# Substitutions in a minibinder for a BolA family protein

The starting design is a 65-residue minibinder: MKTVDADFDREKMSKKEIKKEIRRTAKEAKKKGVRVRYIFIKGNSETLIKTDAAEEVIKEFENLQ

Its target is a BolA family transcriptional regulator from Pseudomonadota: MTDLSLAQQMHQTLAQRLVPTSLEVLDESAAHAGHAGANGTGFGTHFRVRISSPLFTGKPRVAQHRLVYDSLQEFIDQGVHALAIEVL

Backbone model:
């Protein structure tokens, strides 16, 4: 089995934990590497999550975002530098 | 080690105010021995920046547009 990219691992984790109706994980690290110069590793550092989930129903926006953050905490601990969340 | 959240509403605070608070927050976190998740809120979007260095947090914050 081929190793999953970090974005693919994050996508798999969110799909399992939040049962999303819509989910996209974008690795935006390349867009920031040129501006940051030699900051960090140059890949796997900047991500955008676009997500909709029935688990968000009835929750305030902060709680919805916290479900995403908490689901991805191990990835954030491993080296994700910036994580943008768009609740659809 | 304990982690605390620091929320910054980009619609209520100027960029200057946010930078000042980032530096204050990082200083207190170092003193208390806690890690900080810096969360920047604008409308329905949030961006979390995870780093222990205030100047790196500020650099990433300035890139958010």
């Amino acid at each position: 089995m081929t190793d999953l990219s970090l974005a693919q691992q994050m996508h798999q984790t969110l799909a399992q934990r939040l049962v999303p109706t819509s989910l996209e994980v974008l690795d935006e690290s390349a867009a920031h590497a040129g501006h940051a110069g030699a900051n960090g590793t140059g890949f796997g550092t900047h991500f955008r999550v676009r997500i909709s989930s029935p688990l968000f129903t009835g929750k305030p926006r902060v709680a919805q975002h916290r479900l995403v953050y908490d689901s991805l905490q191990e990835f954030i601990d491993q080296g994700v530098h910036a994580l943008a969340i768009e609740v659809l | 080690m304990k982690t605390v959240d620091a929320d910054f509403d980009r619609e209520k605070m100027s960029k200057k105010e946010i930078k000042k608070e980032i530096r204050r927050t990082a200083k207190e976190a170092k003193k208390k021995g806690v890690r900080v998740r810096y969360i920047f809120i604008k409308g329905n979007s949030e961006t979390l920046i995870k780093t222990d260095a205030a100047e790196e947090v500020i650099k990433e914050f300035e890139n958010l547009q």

How the starting design sits on the target is uncertain, since modelling finds no reliable placement. All structures and binding effects here are computed, not measured. Each variant is made from and compared with the working design, the best so far. Substitutions are always in the binder, and target residues are identified as such.

## Variant 1

Would tryptophan in place of both Asp7 and Gly43 be a step backward? Yes, predicted binding worsens. Position 7 lies in the first strand and position 43 in a loop, but neither design has a dependable pose to explain the loss.

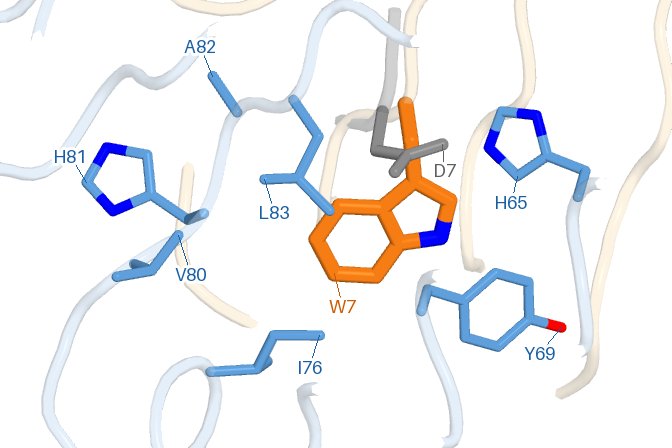
Tryptophan (orange) replaces Asp7 (gray) near target Tyr69 and His81 (blue), with the old binder laid onto the new pose. Throughout, dashed lines are the polar contacts of just the one model drawn; the description keeps to bonds found in a majority of the models.

## Variant 2

Does aspartate in place of Glu46 make the design bind more tightly? No, it is predicted to bind about as tightly, so the starting design stays. This third-strand side chain shortens but keeps its charge, and the pose remains uncertain.

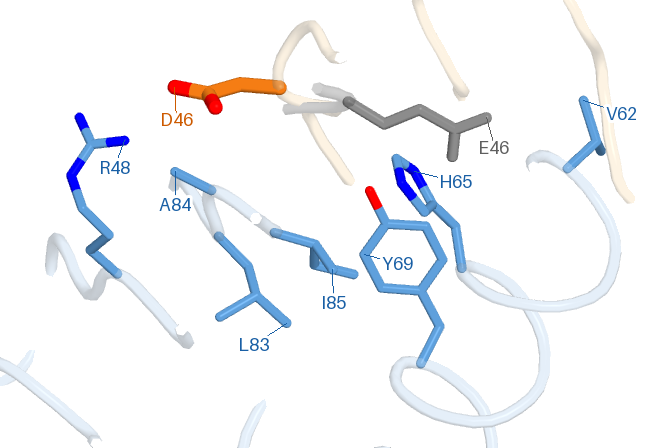
Aspartate replaces Glu46, shown with target His65, Tyr69 and Ile85.

## Variant 3

How does proline in place of Lys50 affect affinity? Predicted affinity increases, and this becomes the working design. The binder now has a credible pose, with Pro50, in a loop, resting against target Ile76, Val80 and His81. A rigid, nonpolar ring probably suits this largely hydrophobic patch better than a flexible, charged lysine.

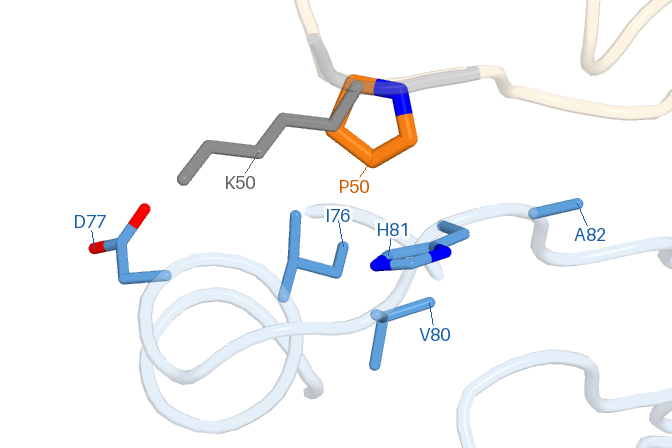
Proline replaces Lys50 beside target Ile76, Val80 and His81.

## Variant 4

Would threonine in place of Ile39, with aspartate in place of Glu60, be a step backward? Yes, computed binding worsens, and the pose becomes uncertain. Ile39, in the second strand, had packed against target Tyr69, while Glu60, in the second helix, hydrogen-bonded to target His46 and His81. Threonine's smaller nonpolar surface or aspartate's shorter reach could be responsible.

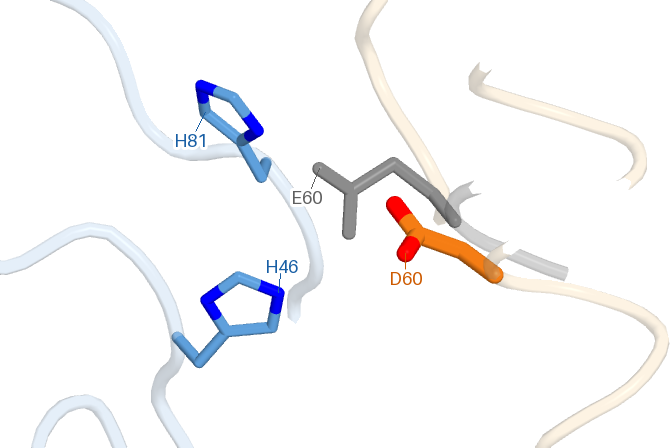
Aspartate replaces Glu60, shown with target His46 and His81.

## Variant 5

With Pro50 present, does aspartate in place of Glu46 tighten binding? No, modelled binding is about as tight, and Glu46 stays. Aspartate keeps the hydrogen bond to target His65 but trades the one to target Tyr69 for a salt bridge with target Arg61. Elsewhere, Asp7 loses its salt bridge to target Arg66, and Pro50 leaves target Val80. The gain and losses may cancel.

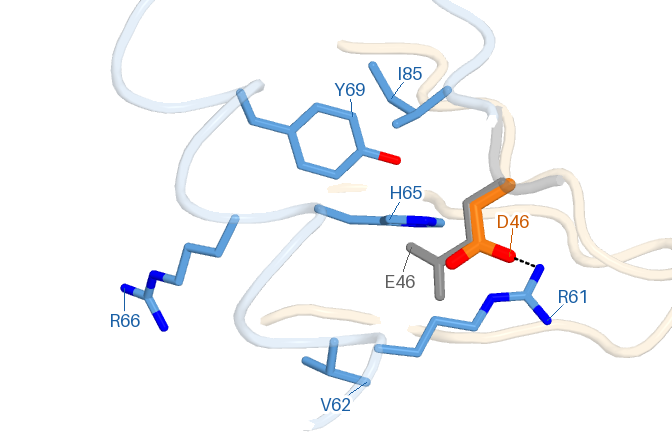
Aspartate replaces Glu46 near target Arg61, His65 and Tyr69.

## Variant 6

What does glutamate in place of Asp5 do to affinity? It has no discernible predicted effect and is not kept. Either acid at this first-strand position forms a salt bridge with target Arg66. That may be enough, even though Asp7 loses its bridge and Gly43 its backbone hydrogen bond to target Arg61.

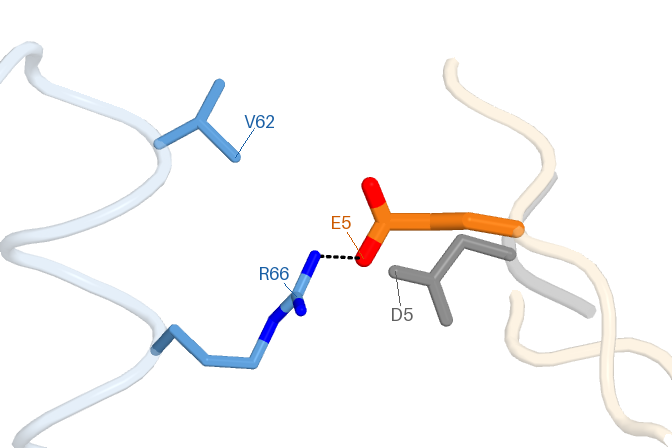
Glutamate replaces Asp5 near target Val62 and Arg66.

## Variant 7

Would leucine in place of Pro50, with aspartate in place of Glu60, set the binder back? Yes, predicted binding worsens, and no reliable pose remains. Leucine is nonpolar but lacks proline's constraint on the loop, and aspartate may fall short of the target histidines. Their effects cannot be separated here.

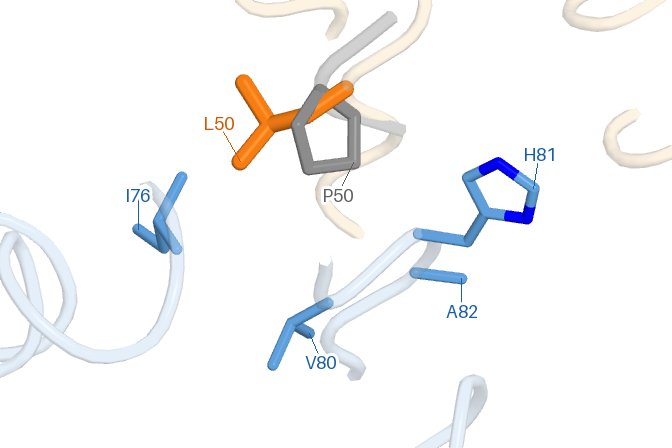
Leucine replaces Pro50, shown with target Ile76, Val80 and His81.

## Variant 8

Does tryptophan in place of Ile39, with methionine in place of Pro50, give tighter binding? No, the variant is predicted to bind far less tightly and cannot be placed with confidence. Tryptophan may be too bulky where isoleucine met target Tyr69, and flexible methionine may not reproduce proline's fit.

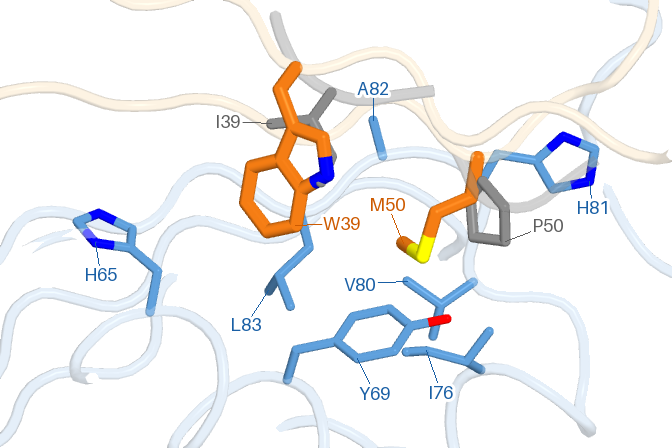
Tryptophan replaces Ile39 and methionine replaces Pro50, shown with target Tyr69, Ile76 and His81.

## Variant 9

How does asparagine in place of Glu46 affect affinity? Computed affinity is about unchanged, so Glu46 stays. The side-chain hydrogen bonds to target His65 and Tyr69 go, as does Asp7's salt bridge. Asparagine still lies against target His65, and makes backbone hydrogen bonds with target Tyr69 and Ile85, suggesting that position 46 needs no charge.

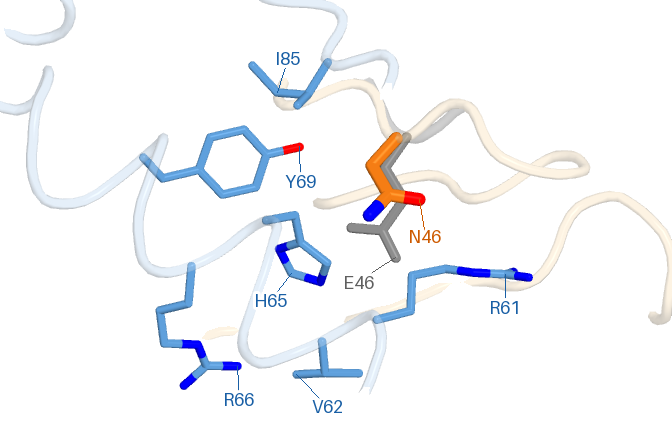
Asparagine replaces Glu46 near target His65, Tyr69 and Ile85.

## Variant 10

Would glutamate in place of Ile49, with glutamine in place of Glu60, be a step backward? Yes, predicted binding worsens greatly, and the pose becomes unreliable. Ile49, in the third strand, only grazed target His81, so a charge there may instead disturb the binder's own packing. Neutral glutamine may also partner the target histidines less well.

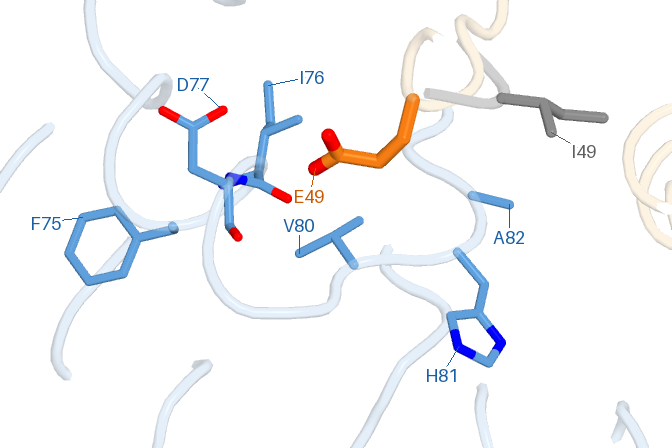
Glutamate replaces Ile49 near target His81 and Ala82, with the variant laid onto the earlier pose.

## Variant 11

Does alanine in place of Pro50 bind the target more tightly? No, less tightly in the prediction. Alanine makes a backbone hydrogen bond with target His81 but gives up the packing against target Ile76, Val80 and His81. This single substitution points to the value of the ring itself.

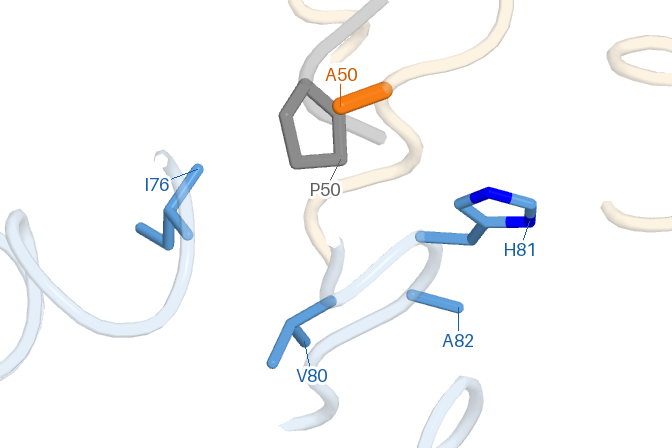
Alanine replaces Pro50 beside target Ile76, Val80 and His81.

## Variant 12

What do serine in place of Glu46 and leucine in place of Thr51 do to affinity? Predicted affinity increases, and both join the working design. Serine keeps the hydrogen bonds to target His65 and Tyr69 and adds a backbone bond to that tyrosine. In the loop, Leu51 packs against target His81, where threonine made no lasting contact. Asn44 also gains a backbone pairing with target Val87, extending the strand pairing. Either substitution, or both, may account for the gain.

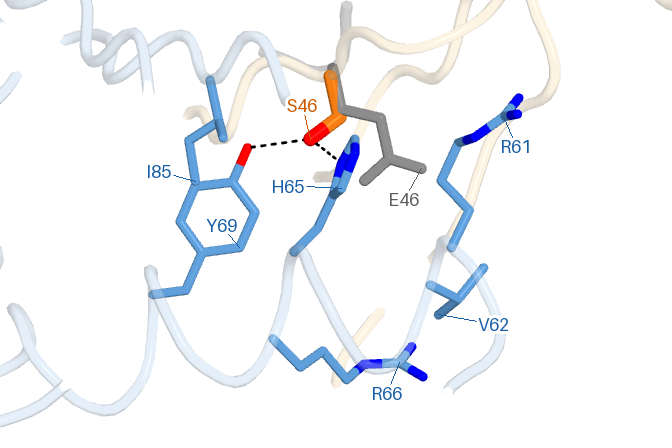
Serine replaces Glu46 near target His65, Tyr69 and Ile85.

## Variant 13

Would isoleucine in place of Leu48, with alanine in place of Leu51, be a setback? Yes, modelled binding worsens. Position 48, in the third strand, keeps its backbone pairing with target Leu83 but loses contact with target Ile76 and a backbone hydrogen bond to target Tyr69. Ile39 also leaves that tyrosine, and Ala51 falls short of target His81. Thinner packing is the likely cost.

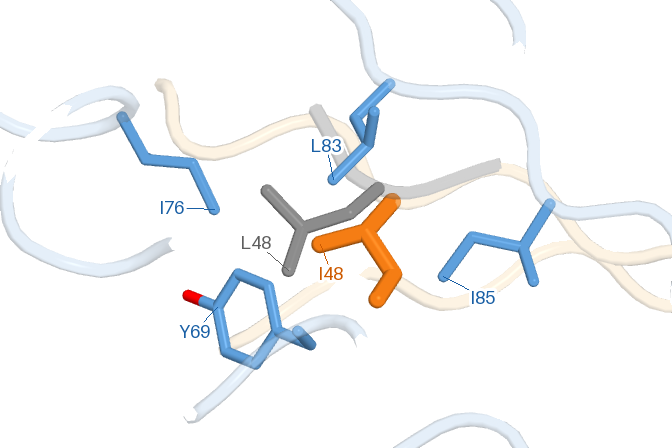
Isoleucine replaces Leu48 near target Tyr69, Ile76 and Leu83.

## Variant 14

Does leucine in place of Ile49 tighten binding? No, computed binding is less tight. Leucine rests on target Ala82, whereas isoleucine only brushes target His81 and Ala82, so the contacts do not explain the loss. Isoleucine's branching near the backbone may better support the strand.

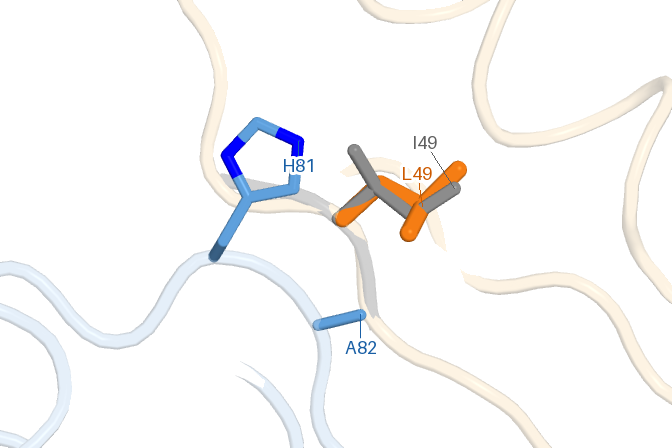
Leucine replaces Ile49 beside target His81 and Ala82.

## Variant 15

How do glutamate in place of Lys42 and methionine in place of Pro50 affect affinity? Predicted affinity decreases. Position 42, in the second strand, makes no lasting target contact either way. Methionine reaches target Ile76 and pairs its backbone with target His81, but loses proline's packing on target Val80 and His81. That loss may matter, though the charge reversal could contribute.

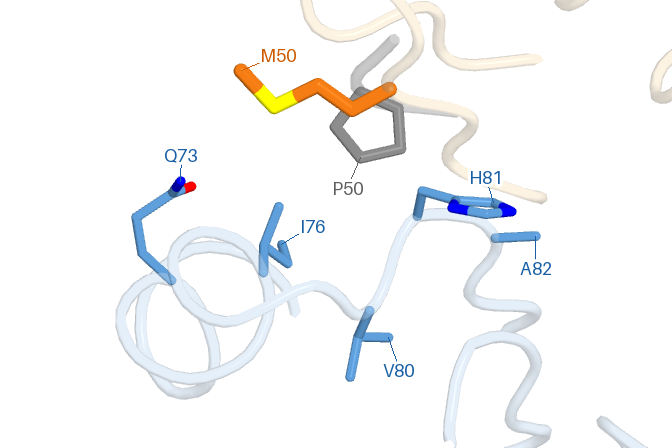
Methionine replaces Pro50 beside target Ile76, Val80 and His81.

## Variant 16

Would threonine in place of Ile41, with alanine in place of Ile49, be a step backward? Yes, binding is expected to worsen. Position 41, in the second strand, shifts from grazing target Val62 to grazing target Arg61, and position 49 loses its faint touch on target Ala82. Such marginal contacts explain little, but removing two isoleucines may loosen the binder's sheet.

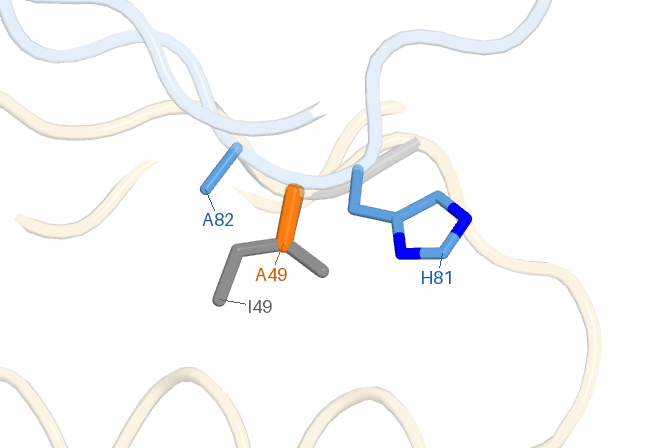
Alanine replaces Ile49 beside target His81 and Ala82.

## Variant 17

Does phenylalanine in place of both Ser45 and Ile49 give tighter binding? No, predicted binding is far less tight. Both third-strand rings make fuller contact than their predecessors, Phe45 with target Ala84 and Glu86, and Phe49 with target Ala82. However, Ser46 trades its backbone hydrogen bond to target Tyr69 for packing, Pro50 leaves target Val80, and Glu60 loses its bond to target His46. The added bulk may push the interface out of alignment.

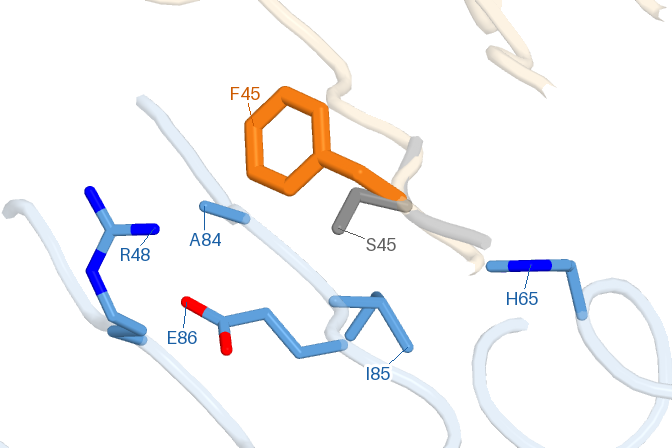
Phenylalanine replaces Ser45 near target Ala84 and Glu86.

## Variant 18

What does proline in place of Ser46 do to affinity? Computed affinity decreases. Proline packs against target His65 and Ile85 and keeps the backbone pairing with the latter. Lacking a hydroxyl and a backbone NH, it loses the hydrogen bonds to target His65 and Tyr69. Backbone bonds from Asn44 to target Val87 and Leu48 to target Tyr69 also go. New contacts, including a salt bridge from Arg35 to target Asp77, apparently cannot compensate.

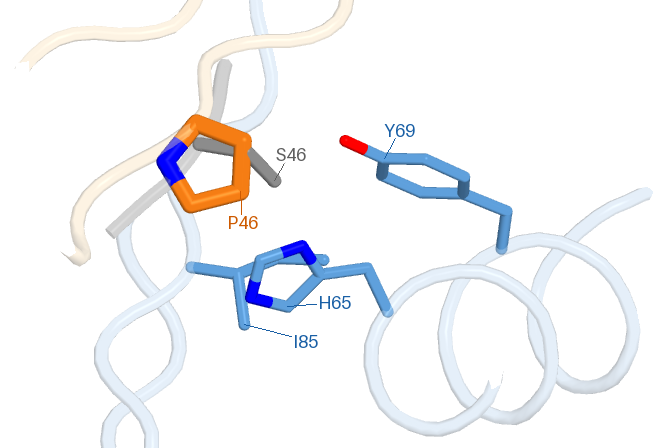
Proline replaces Ser46 near target His65, Tyr69 and Ile85.

## Variant 19

Would glutamate in place of Asp7, with phenylalanine in place of Ile41, be a step backward? No, it is a predicted step forward, and both are kept. Glu7 retains the salt bridge to target Arg66 and adds packing against target Val62. Where isoleucine only grazed that valine, Phe41 lies against target Arg61, Val62 and His65. Asp9 also gains a salt bridge to target Arg61, and Lys59 meets target Ala36. The larger side chains probably cover the target helix better, though neither is tested alone.

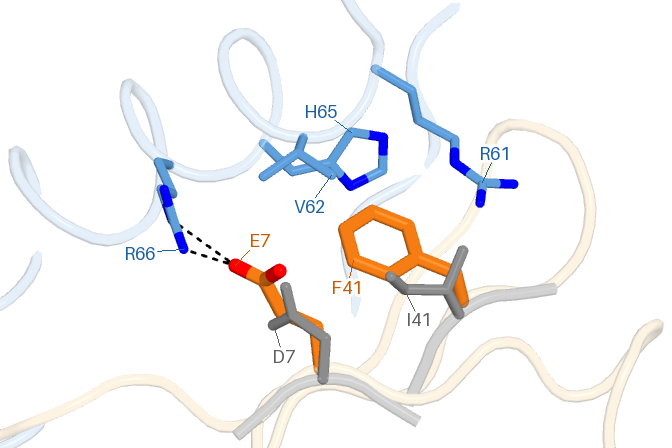
Glutamate replaces Asp7 and phenylalanine replaces Ile41 near target Arg61, Val62, His65 and Arg66.

## What this target wants

The best design is variant 19, which carries Glu7, Phe41, Ser46, Pro50 and Leu51. It has a confidently modelled interface and is predicted to bind far better than the start.

Its sequence is: MKTVDAEFDREKMSKKEIKKEIRRTAKEAKKKGVRVRYIFFKGNSSTLIPLDAAEEVIKEFENLQ

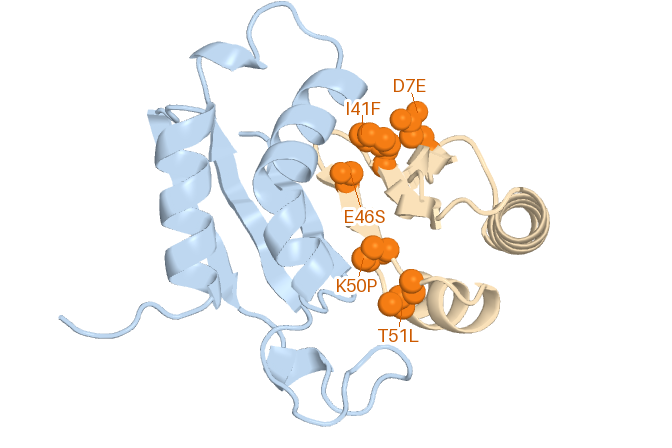
The final complex has the target in pale blue, the binder in pale orange, and substituted side chains as orange spheres.

The predictions favor a binder whose backbone at positions 44, 46 and 48 pairs with target Val87, Ile85 and Leu83. Position 46 suits a polar side chain, charged or not, beside target His65 and Tyr69. Nonpolar residues supply much of the packing: Ile39 and Leu48 on target Tyr69, Pro50 on target Ile76, Val80 and His81, Leu51 on that histidine, and aromatic Phe41 on the target helix. Pro50 has the clearest individual support. Around them, acids at positions 5, 7 and 9 meet target Arg66 and Arg61, and Glu60 reaches target His46.

The predictions disfavor replacing Pro50, putting proline at position 46, or changing Ile49 despite its slight contact. Changes to Ile39, Leu48 or Glu60, and bulky rings at positions 7, 43 or 45, also warrant caution, though they appear only in paired substitutions.